Researcher: A loop methionine, flanked by a serine and a second methionine, marks this site on an ester cyclase from Halobacteriales.

The target sequence is: MSIGTTDNETVVRRDIEEVWSSDGDLNAIDDTVTDDFVYHTSMMEINGPAEYREMAEETRKMFSDFDMDIEDVISSDDEVVVRYTMRGTNTGGMMGKEPTNERIEMTGIIIDRLEDGKIRERYENADELGMLVQLGVIELPPEMREIEE

The starting minibinder, in which the swaps are made, is: LKELFKMLKELFKLLEKAKQGDAFVIVDLFYQISVFNRKFIVATLKPGTPKEEKEKKKLRKRFVKFQKKVRKHFFN

Co-folded model of the target and the binder:
């Protein structure tokens, strides 16, 4: 069920569509996030539009068809929550590993707090371990793999 | 908040063990980072007293320091 504030939700959707797809326009960052924007992930904290642009650019280097599908949006007052599925094909490799050319999938949730129609702060929790396993960056120990009879 | 500081201290220790290359320890490290992050989000979003907000900022700074160490070792 959507409570819907069209302005805040529209800004968040535009940010995801432009920043988190391989075909998007990163100049949208100037319109979607504040100068003091902070983005919290389990692996890093991104401070400000310049670092946010760099994060997006690095992601696009790793994946040729990167895209973030919005599954659900809930908005209330100055907060917007998005449940998403991120997909991309690893054609650019990662951390000295050869590209897998496999399409990977990661699910996540973000919570955005907006000020004056721009995203001031973003919190994210995502299945990063699952993604790293799919990319071969982390190998499951033999004991954790399925065993065929 | 005090539990989260304790968890973060344990994460630093786990990272040092994970640097030795054991696959179980590495999987556990990334799992426990995700657990901490979920609890960190919940604690950070809940409004607190001025004292609690100051402690949240200190916790965040320590978590960022931990995150930088993880990236330096595993991702360069």
């Amino acid at each position: 069920m959507s409570i819907g504030t069209t302005d805040n939700e529209t800004v968040v959707r535009r940010d995801i569509e432009e920043v988190w797809s391989s075909d998007g326009d990163l100049n949208a960052i100037d319109d979607t996030v504040t100068d003091d924007f902070v983005y919290h992930t389990s692996m890093m904290e991104i401070n400000g539009p310049a670092e946010y642009r760099e994060m997006a650019e690095e992601t696009r280097k790793m994946f040729s068809d990167f895209d973030m599908d919005i599954e659900d949006v809930i908005s209330s007052d100055d907060e917007v929550v998005v449940r998403y599925t991120m997909r991309g094909t690893n054609t650019g490799g990662m951390m000295g590993k050869e590209p897998t050319n496999e399409r990977i999938e990661m699910t996540g949730i973000i919570i955005d707090r907006l000020e004056d129609g721009k995203i001031r702060e973003r919190y994210e929790n995502a299945d990063e371990l699952g993604m790293l396993v799919q990319l071969g960056v982390i190998e499951l120990p033999p004991e954790m793999r399925e065993i065929e009879e | 908040l005090k539990e989260l500081f304790k968890m973060l201290k344990e994460l630093f220790k786990l990272l040092e063990k994970a640097k030795q290359g054991d696959a179980f320890v590495i999987v556990d490290l990334f799992y426990q980072i995700s657990v901490f992050n979920r609890k960190f989000i919940v604690a950070t979003l809940k409004p607190g007293t001025p004292k609690e907000e100051k402690e949240k900022k200190k916790l965040r700074k320590r978590f960022v320091k931990f995150q930088k160490k993880v990236r330096k070792h595993f991702f360069n």

Modeller: Nothing here is measured; the structures and outcomes are all computed. Each variant is compared with the parent, the best design up to that point.

Researcher: In A23Q, the original alanine rests against target Pro141. Is the swap predicted to weaken or strengthen association?

Modeller: It does neither, so the parent stays. Gln23 hydrogen-bonds to the backbone of target Glu139, but the proline contact goes, which may make an even trade.

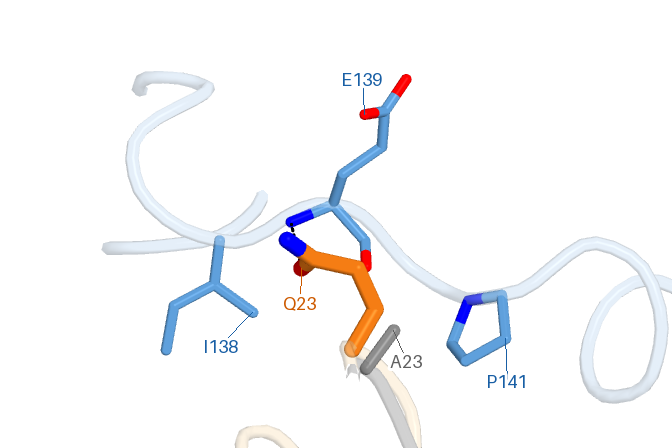
A23Q beside target Ile138, Glu139 and Pro141, with the old side chain gray, the new one orange and target residues blue. The close-ups each come from a single predicted structure, whose polar contacts are dashed; a bond that most other predictions lack is treated as absent in the text.

Researcher: F75W replaces a loop phenylalanine touching target Met43, Met95, Leu132 and Val137. Is that a help, a hindrance or neither for modelled binding?

Modeller: Neither, really, and it is not kept. Trp75 meets target Met43, Met94 and Met95, apparently exchanging one greasy patch for another.

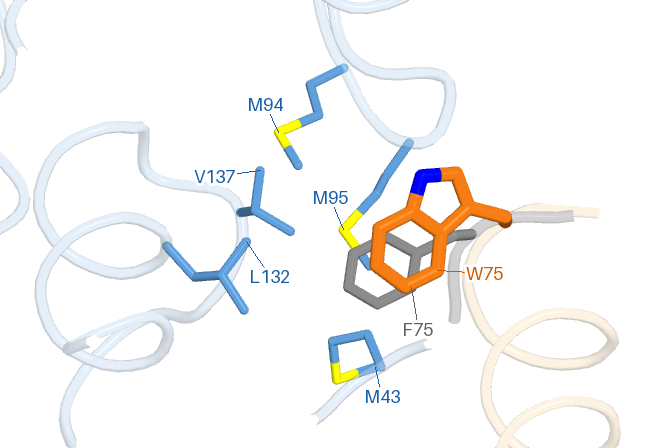
F75W among target Met43, Met94, Met95, Leu132 and Val137.

Researcher: Take R38L, Q67M and N76Q. Arg38 lies against target Asn125, Gln67 hydrogen-bonds to the backbone of target Thr41 and Ser42, and Asn76 grazes target Met95. Can this variant be expected to out-bind the parent?

Modeller: No, it falls short, and its position on the target is uncertain. Methionine cannot reproduce glutamine's hydrogen bonds, a plausible cause, though any of the swaps could contribute.

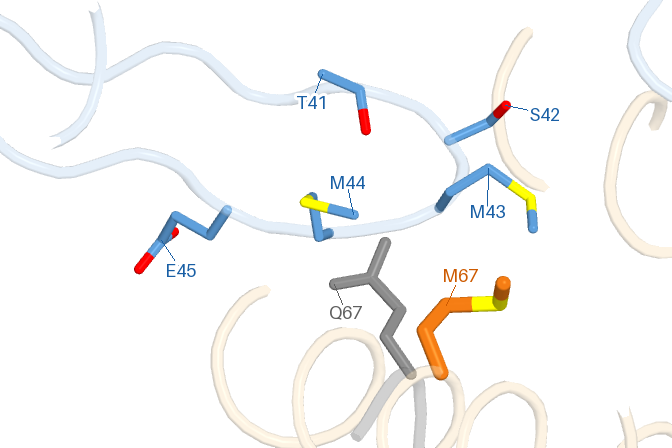
Q67M beside the target stretch from Thr41 to Glu45.

Researcher: Q67L alone replaces that glutamine, which also nestles against target Ser42, Met43 and Met44. Does predicted association weaken or strengthen?

Modeller: It weakens greatly, with no reliable placement. Leucine offers similar bulk but no amide, suggesting that the target's backbone here needs a polar partner.

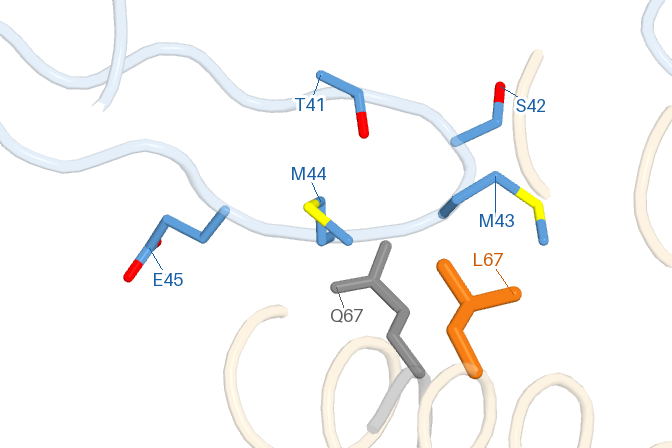
Q67L with target Thr41, Ser42, Met43 and Met44.

Researcher: V70A trims a valine that leans on target Met43. What is your verdict for computed binding?

Modeller: Neither help nor hindrance, so valine stays. Ala70 hardly reaches that methionine, but binder Ile33 and Arg71 now press against it, perhaps compensating.

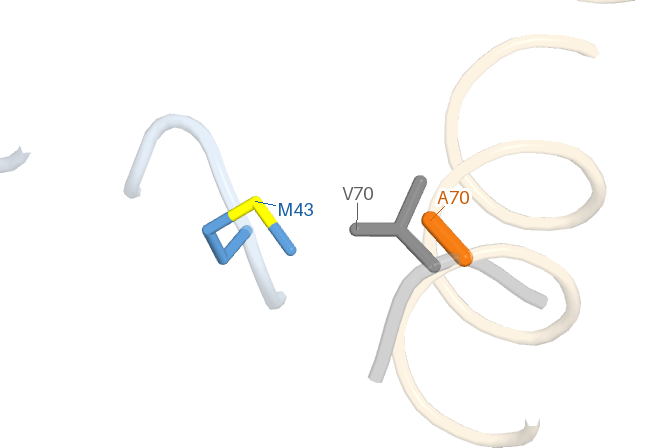
V70A next to target Met43.

Researcher: S34N replaces a serine that only brushes target Asn125 and Ala126. Can it beat the parent's predicted binding?

Modeller: Yes, it can, and it becomes the parent. Asn34 hydrogen-bonds to target Asn125 and the backbone of target Ala126. The longer amide probably spans a gap that serine leaves open.

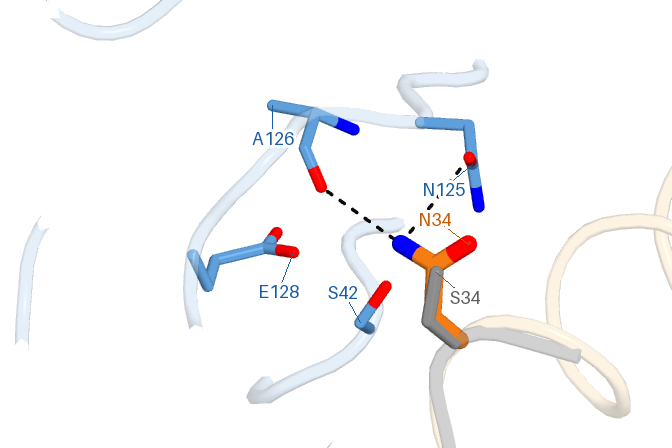
S34N with target Ser42, Asn125, Ala126 and Glu128.

Researcher: Consider F24K, N37T and R60Q. Phe24 covers target Pro141 and Met144, Asn37 hydrogen-bonds to target Ser42 and Glu124, and Arg60 forms a salt bridge with target Glu45. Is modelled association weaker or stronger?

Modeller: Far weaker, with no dependable bound arrangement. Giving up a ring, an amide and a charge pair together may be too much, but their shares cannot be separated.

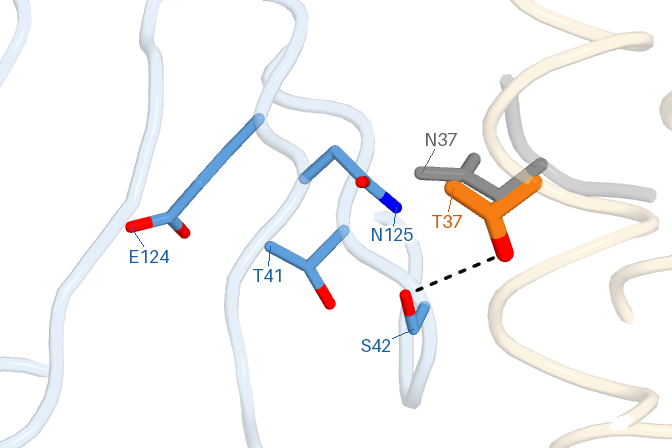
N37T with target Thr41, Ser42, Glu124 and Asn125.

Researcher: F30N replaces a ring seated among target Met43, Leu129, Leu132 and Ile138. Would you expect it to help binding, hinder it or neither?

Modeller: Hinder it severely. The binder's position becomes unclear, and a small polar amide is presumably a poor filling for this hydrophobic hollow.

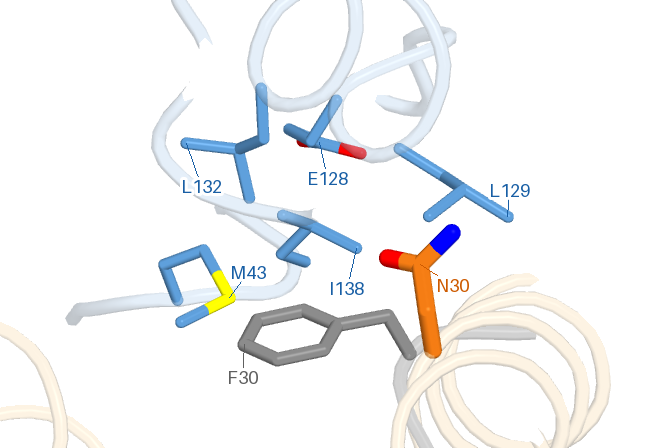
F30N overlaid on the earlier design's pose, with target Met43, Leu129, Leu132 and Ile138.

Researcher: I33H changes an isoleucine lying against target Ser42. Can this variant out-bind the parent in the predictions?

Modeller: No, it falls far short. His33 gains a hydrogen bond to that serine's backbone, but binder Phe63 loses touch with the serine and binder Asn34 loses a bond to target Asn125. The ring may unsettle its neighbours.

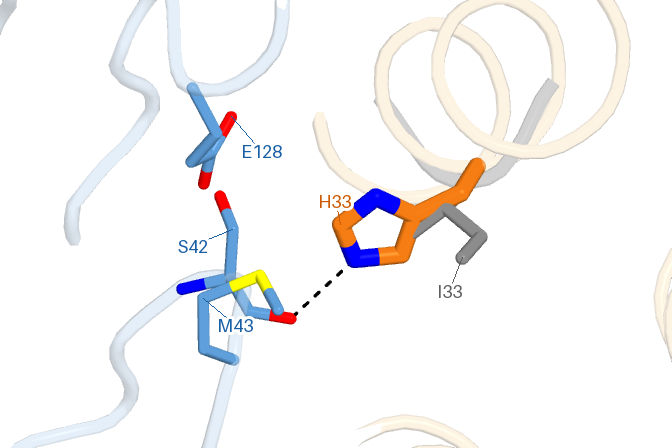
I33H near target Ser42, Met43 and Glu128.

Researcher: F30V puts valine where the ring fills the target's hydrophobic hollow. Does that weaken or strengthen computed association?

Modeller: It weakens it. Of the ring's partners, Val30 reaches only target Leu129, so hydrophobic character without enough size seems insufficient.

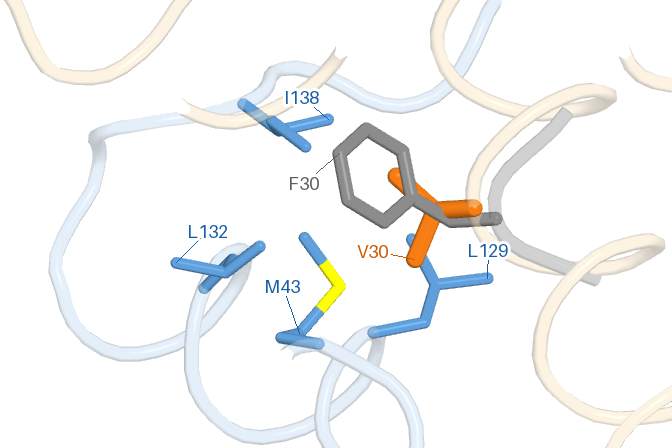
F30V among target Met43, Leu129, Leu132 and Ile138.

Researcher: F30M, I33N and L45D come together. Phe30 occupies the hollow, Ile33 meets target Ser42, and Leu45 lies against target Arg113 and Tyr123. Help, hindrance or neither for predicted binding?

Modeller: A major hindrance, leaving no trustworthy contacts to inspect. Two hydrophobic side chains turn polar and the ring goes, which probably erodes packing, though no single swap can be blamed.

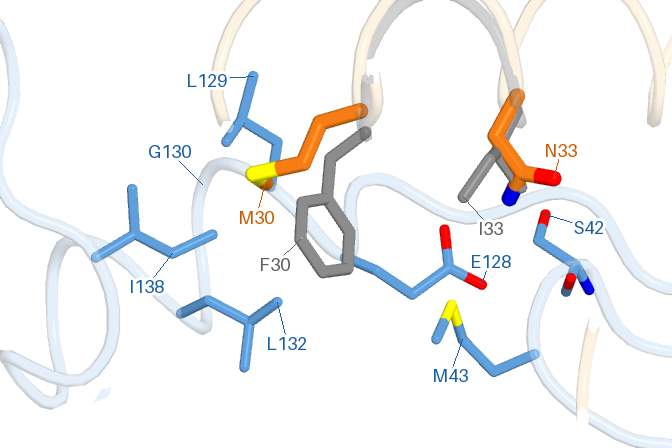
F30M and I33N overlaid on the earlier design's pose, near target Ser42, Met43, Leu129 and Leu132.

Researcher: Now F30M comes with R60W and F63W. Besides the ring in the hollow, this replaces Arg60, against target His40 and Glu45, and Phe63, against target Ser42. Is it expected to out-bind the parent?

Modeller: No, it falls far behind and cannot be placed reliably. The missing salt bridge, crowding by tryptophans or a poorly filled hollow could each matter.

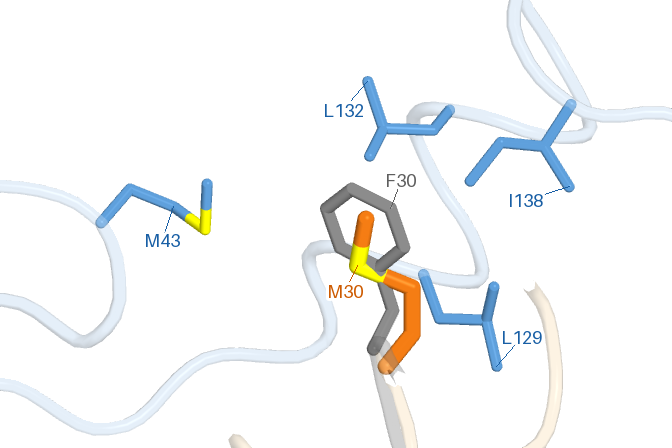
F30M superimposed on the earlier design's pose, with target Met43, Leu129, Leu132 and Ile138.

Researcher: With A23L, I33T and N34V, the old residues respectively touch target Pro141, touch target Ser42, and hydrogen-bond to target Asn125 and Ala126. Does modelled association weaken or strengthen?

Modeller: It weakens sharply, and the binding geometry is unresolved. Valine cannot supply asparagine's side-chain hydrogen bonds, which may be part of the cause.

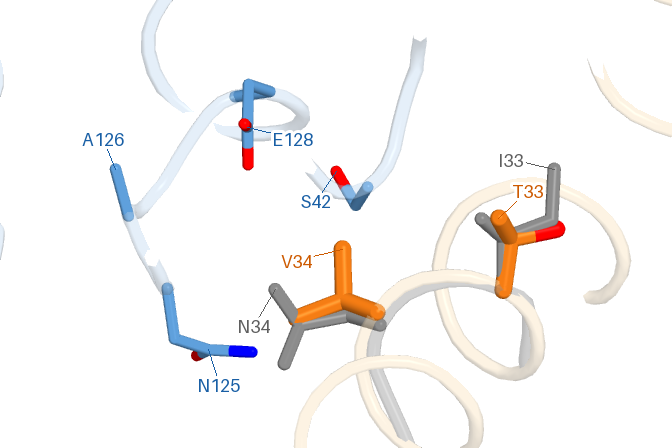
N34V and I33T with target Ser42, Asn125, Ala126 and Glu128.

Researcher: T44I replaces a threonine that just skims target Tyr123. How do you judge it for predicted binding?

Modeller: A hindrance. Ile44 does settle against the tyrosine, but binder Asn34 loses a bond to target Asn125, and binder Ala23 and Phe24 lose contact with target Pro141 and Met144, respectively. The extra bulk may shift the helix.

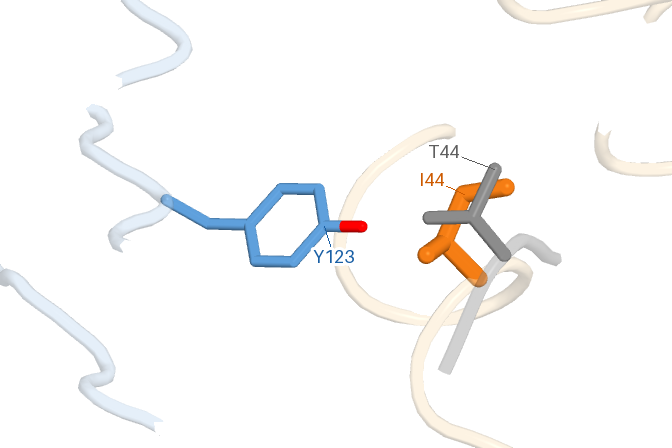
T44I beside target Tyr123.

Researcher: Take F24Y, F40Y and F75L. Phe24 covers target Pro141 and Met144, Phe40 grazes target His40, and Phe75 meets target Met43, Met95, Leu132 and Val137. Can this variant top the parent's computed binding?

Modeller: Yes, it can, and all three swaps carry forward. Tyr24 keeps the proline contact and hydrogen-bonds to target Glu143, Tyr40 remains peripheral, and Leu75 touches target Met95 and Leu132. The new bond may help, but no swap can be credited alone.

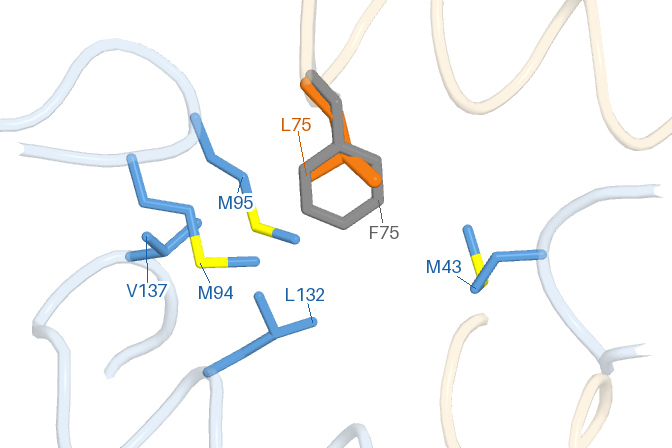
F75L among target Met43, Met94, Met95, Leu132 and Val137.

Researcher: In F30L, F63Y and F74I, the old rings respectively fill the hollow, touch target Ser42 and brush target Met95. Is predicted association weaker or stronger?

Modeller: Much weaker. Tyr63 hydrogen-bonds to the backbone of target Ser42, but Leu30 retains only target Leu129 and Ile138, and Ile74 has no lasting contact. Binder Ile26 and Val70 also lose contacts, so looser packing may outweigh the added bond.

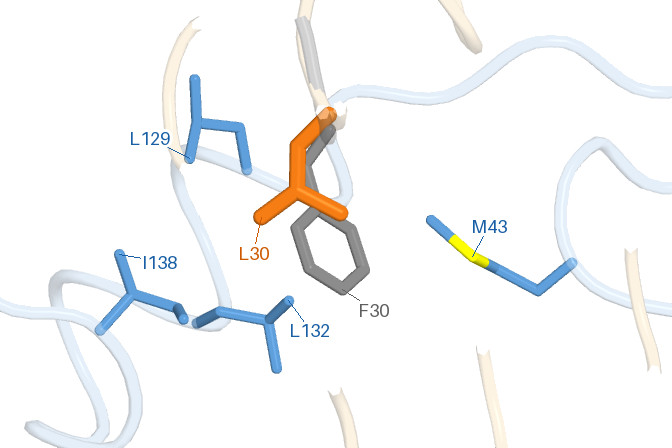
F30L among target Met43, Leu129, Leu132 and Ile138.

Researcher: What about N37T, F63Q and Q67N? All three old residues touch target Ser42, while Asn37 bonds to the target backbone at Glu124, and Gln67 at Thr41 and Ser42. Help, hindrance or neither for modelled binding?

Modeller: A large hindrance, with no convincing placement. The shorter polar side chains may fail to reach the backbone, although losing the ring could also matter.

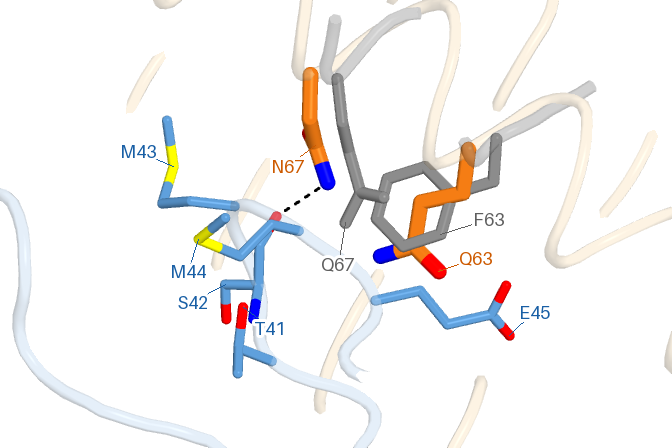
Q67N and F63Q beside the target stretch from Thr41 to Glu45.

Researcher: T44S changes a threonine that, in the current parent, hydrogen-bonds to target Tyr123. Can this variant be expected to bind more tightly?

Modeller: Yes, it can, and it becomes the parent. Ser44 sits against the tyrosine, and binder Leu45 regains its packing against target Arg113. Dropping a methyl group may let this end of the helix settle.

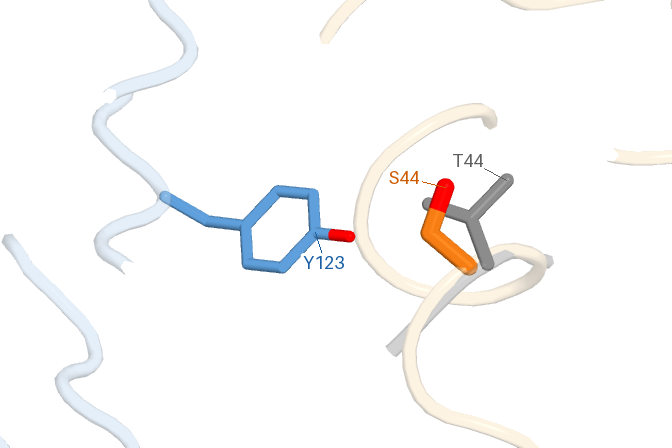
T44S beside target Tyr123.

Researcher: Y40A, I41V and S44Y come together. Tyr40 skims target His40 and Tyr123, while Ile41 and Ser44 rest on that target tyrosine. Does computed association weaken or strengthen?

Modeller: It weakens greatly. Val41 and Tyr44 still touch the tyrosine, but despite some gains elsewhere, binder Asn34 loses a bond to target Asn125, and binder Val27 and Val70 lose contacts. Bulk at binder position 44 may again be unwelcome, though this variant does not isolate it.

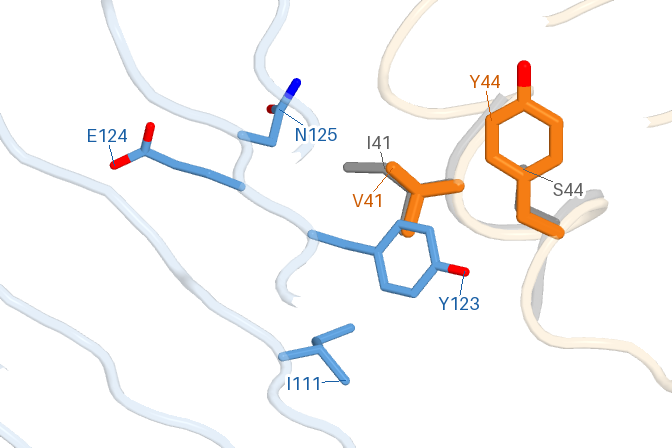
I41V and S44Y with target Ile111, Tyr123, Glu124 and Asn125.

Researcher: Which design is best overall?

Modeller: The one carrying F24Y, S34N, F40Y, T44S and F75L. It is predicted to bind far better than the start, with a confidently modelled interface, although the bond from binder Tyr24 to target Glu143 does not persist.

Its sequence is: LKELFKMLKELFKLLEKAKQGDAYVIVDLFYQINVFNRKYIVASLKPGTPKEEKEKKKLRKRFVKFQKKVRKHFLN

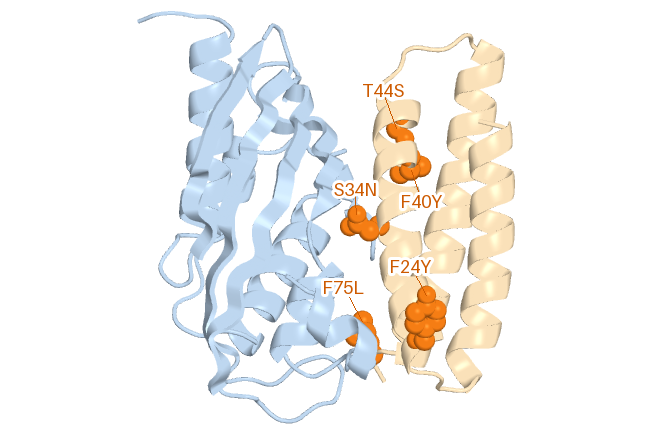
The final complex, with the target pale blue, the binder pale orange and side chains that differ from the start as orange spheres.

Researcher: What does this target want from a binder?

Modeller: The predictions favor a large hydrophobic ring at binder position 30, filling the hollow of target Met43, Leu129, Leu132 and Ile138. They also favor amides that reach the target's backbone: Gln67 for target Thr41 and Ser42, and Asn34 for target Ala126, with further bonds to target Asn125 and Glu128. Isoleucine suits binder position 33 better than histidine, and a small serine suits position 44 beside target Tyr123.

Binder Asn37, Leu45 and Arg60 supply another amide, hydrophobic packing and a salt bridge, but evidence for their importance comes only from combined swaps. Binder positions 23, 70 and 75 look more tolerant. The predictions argue against shrinking Phe30 or making it polar, stripping the amide from Gln67, adding bulk at position 44, and gaining a local contact at the expense of those around it.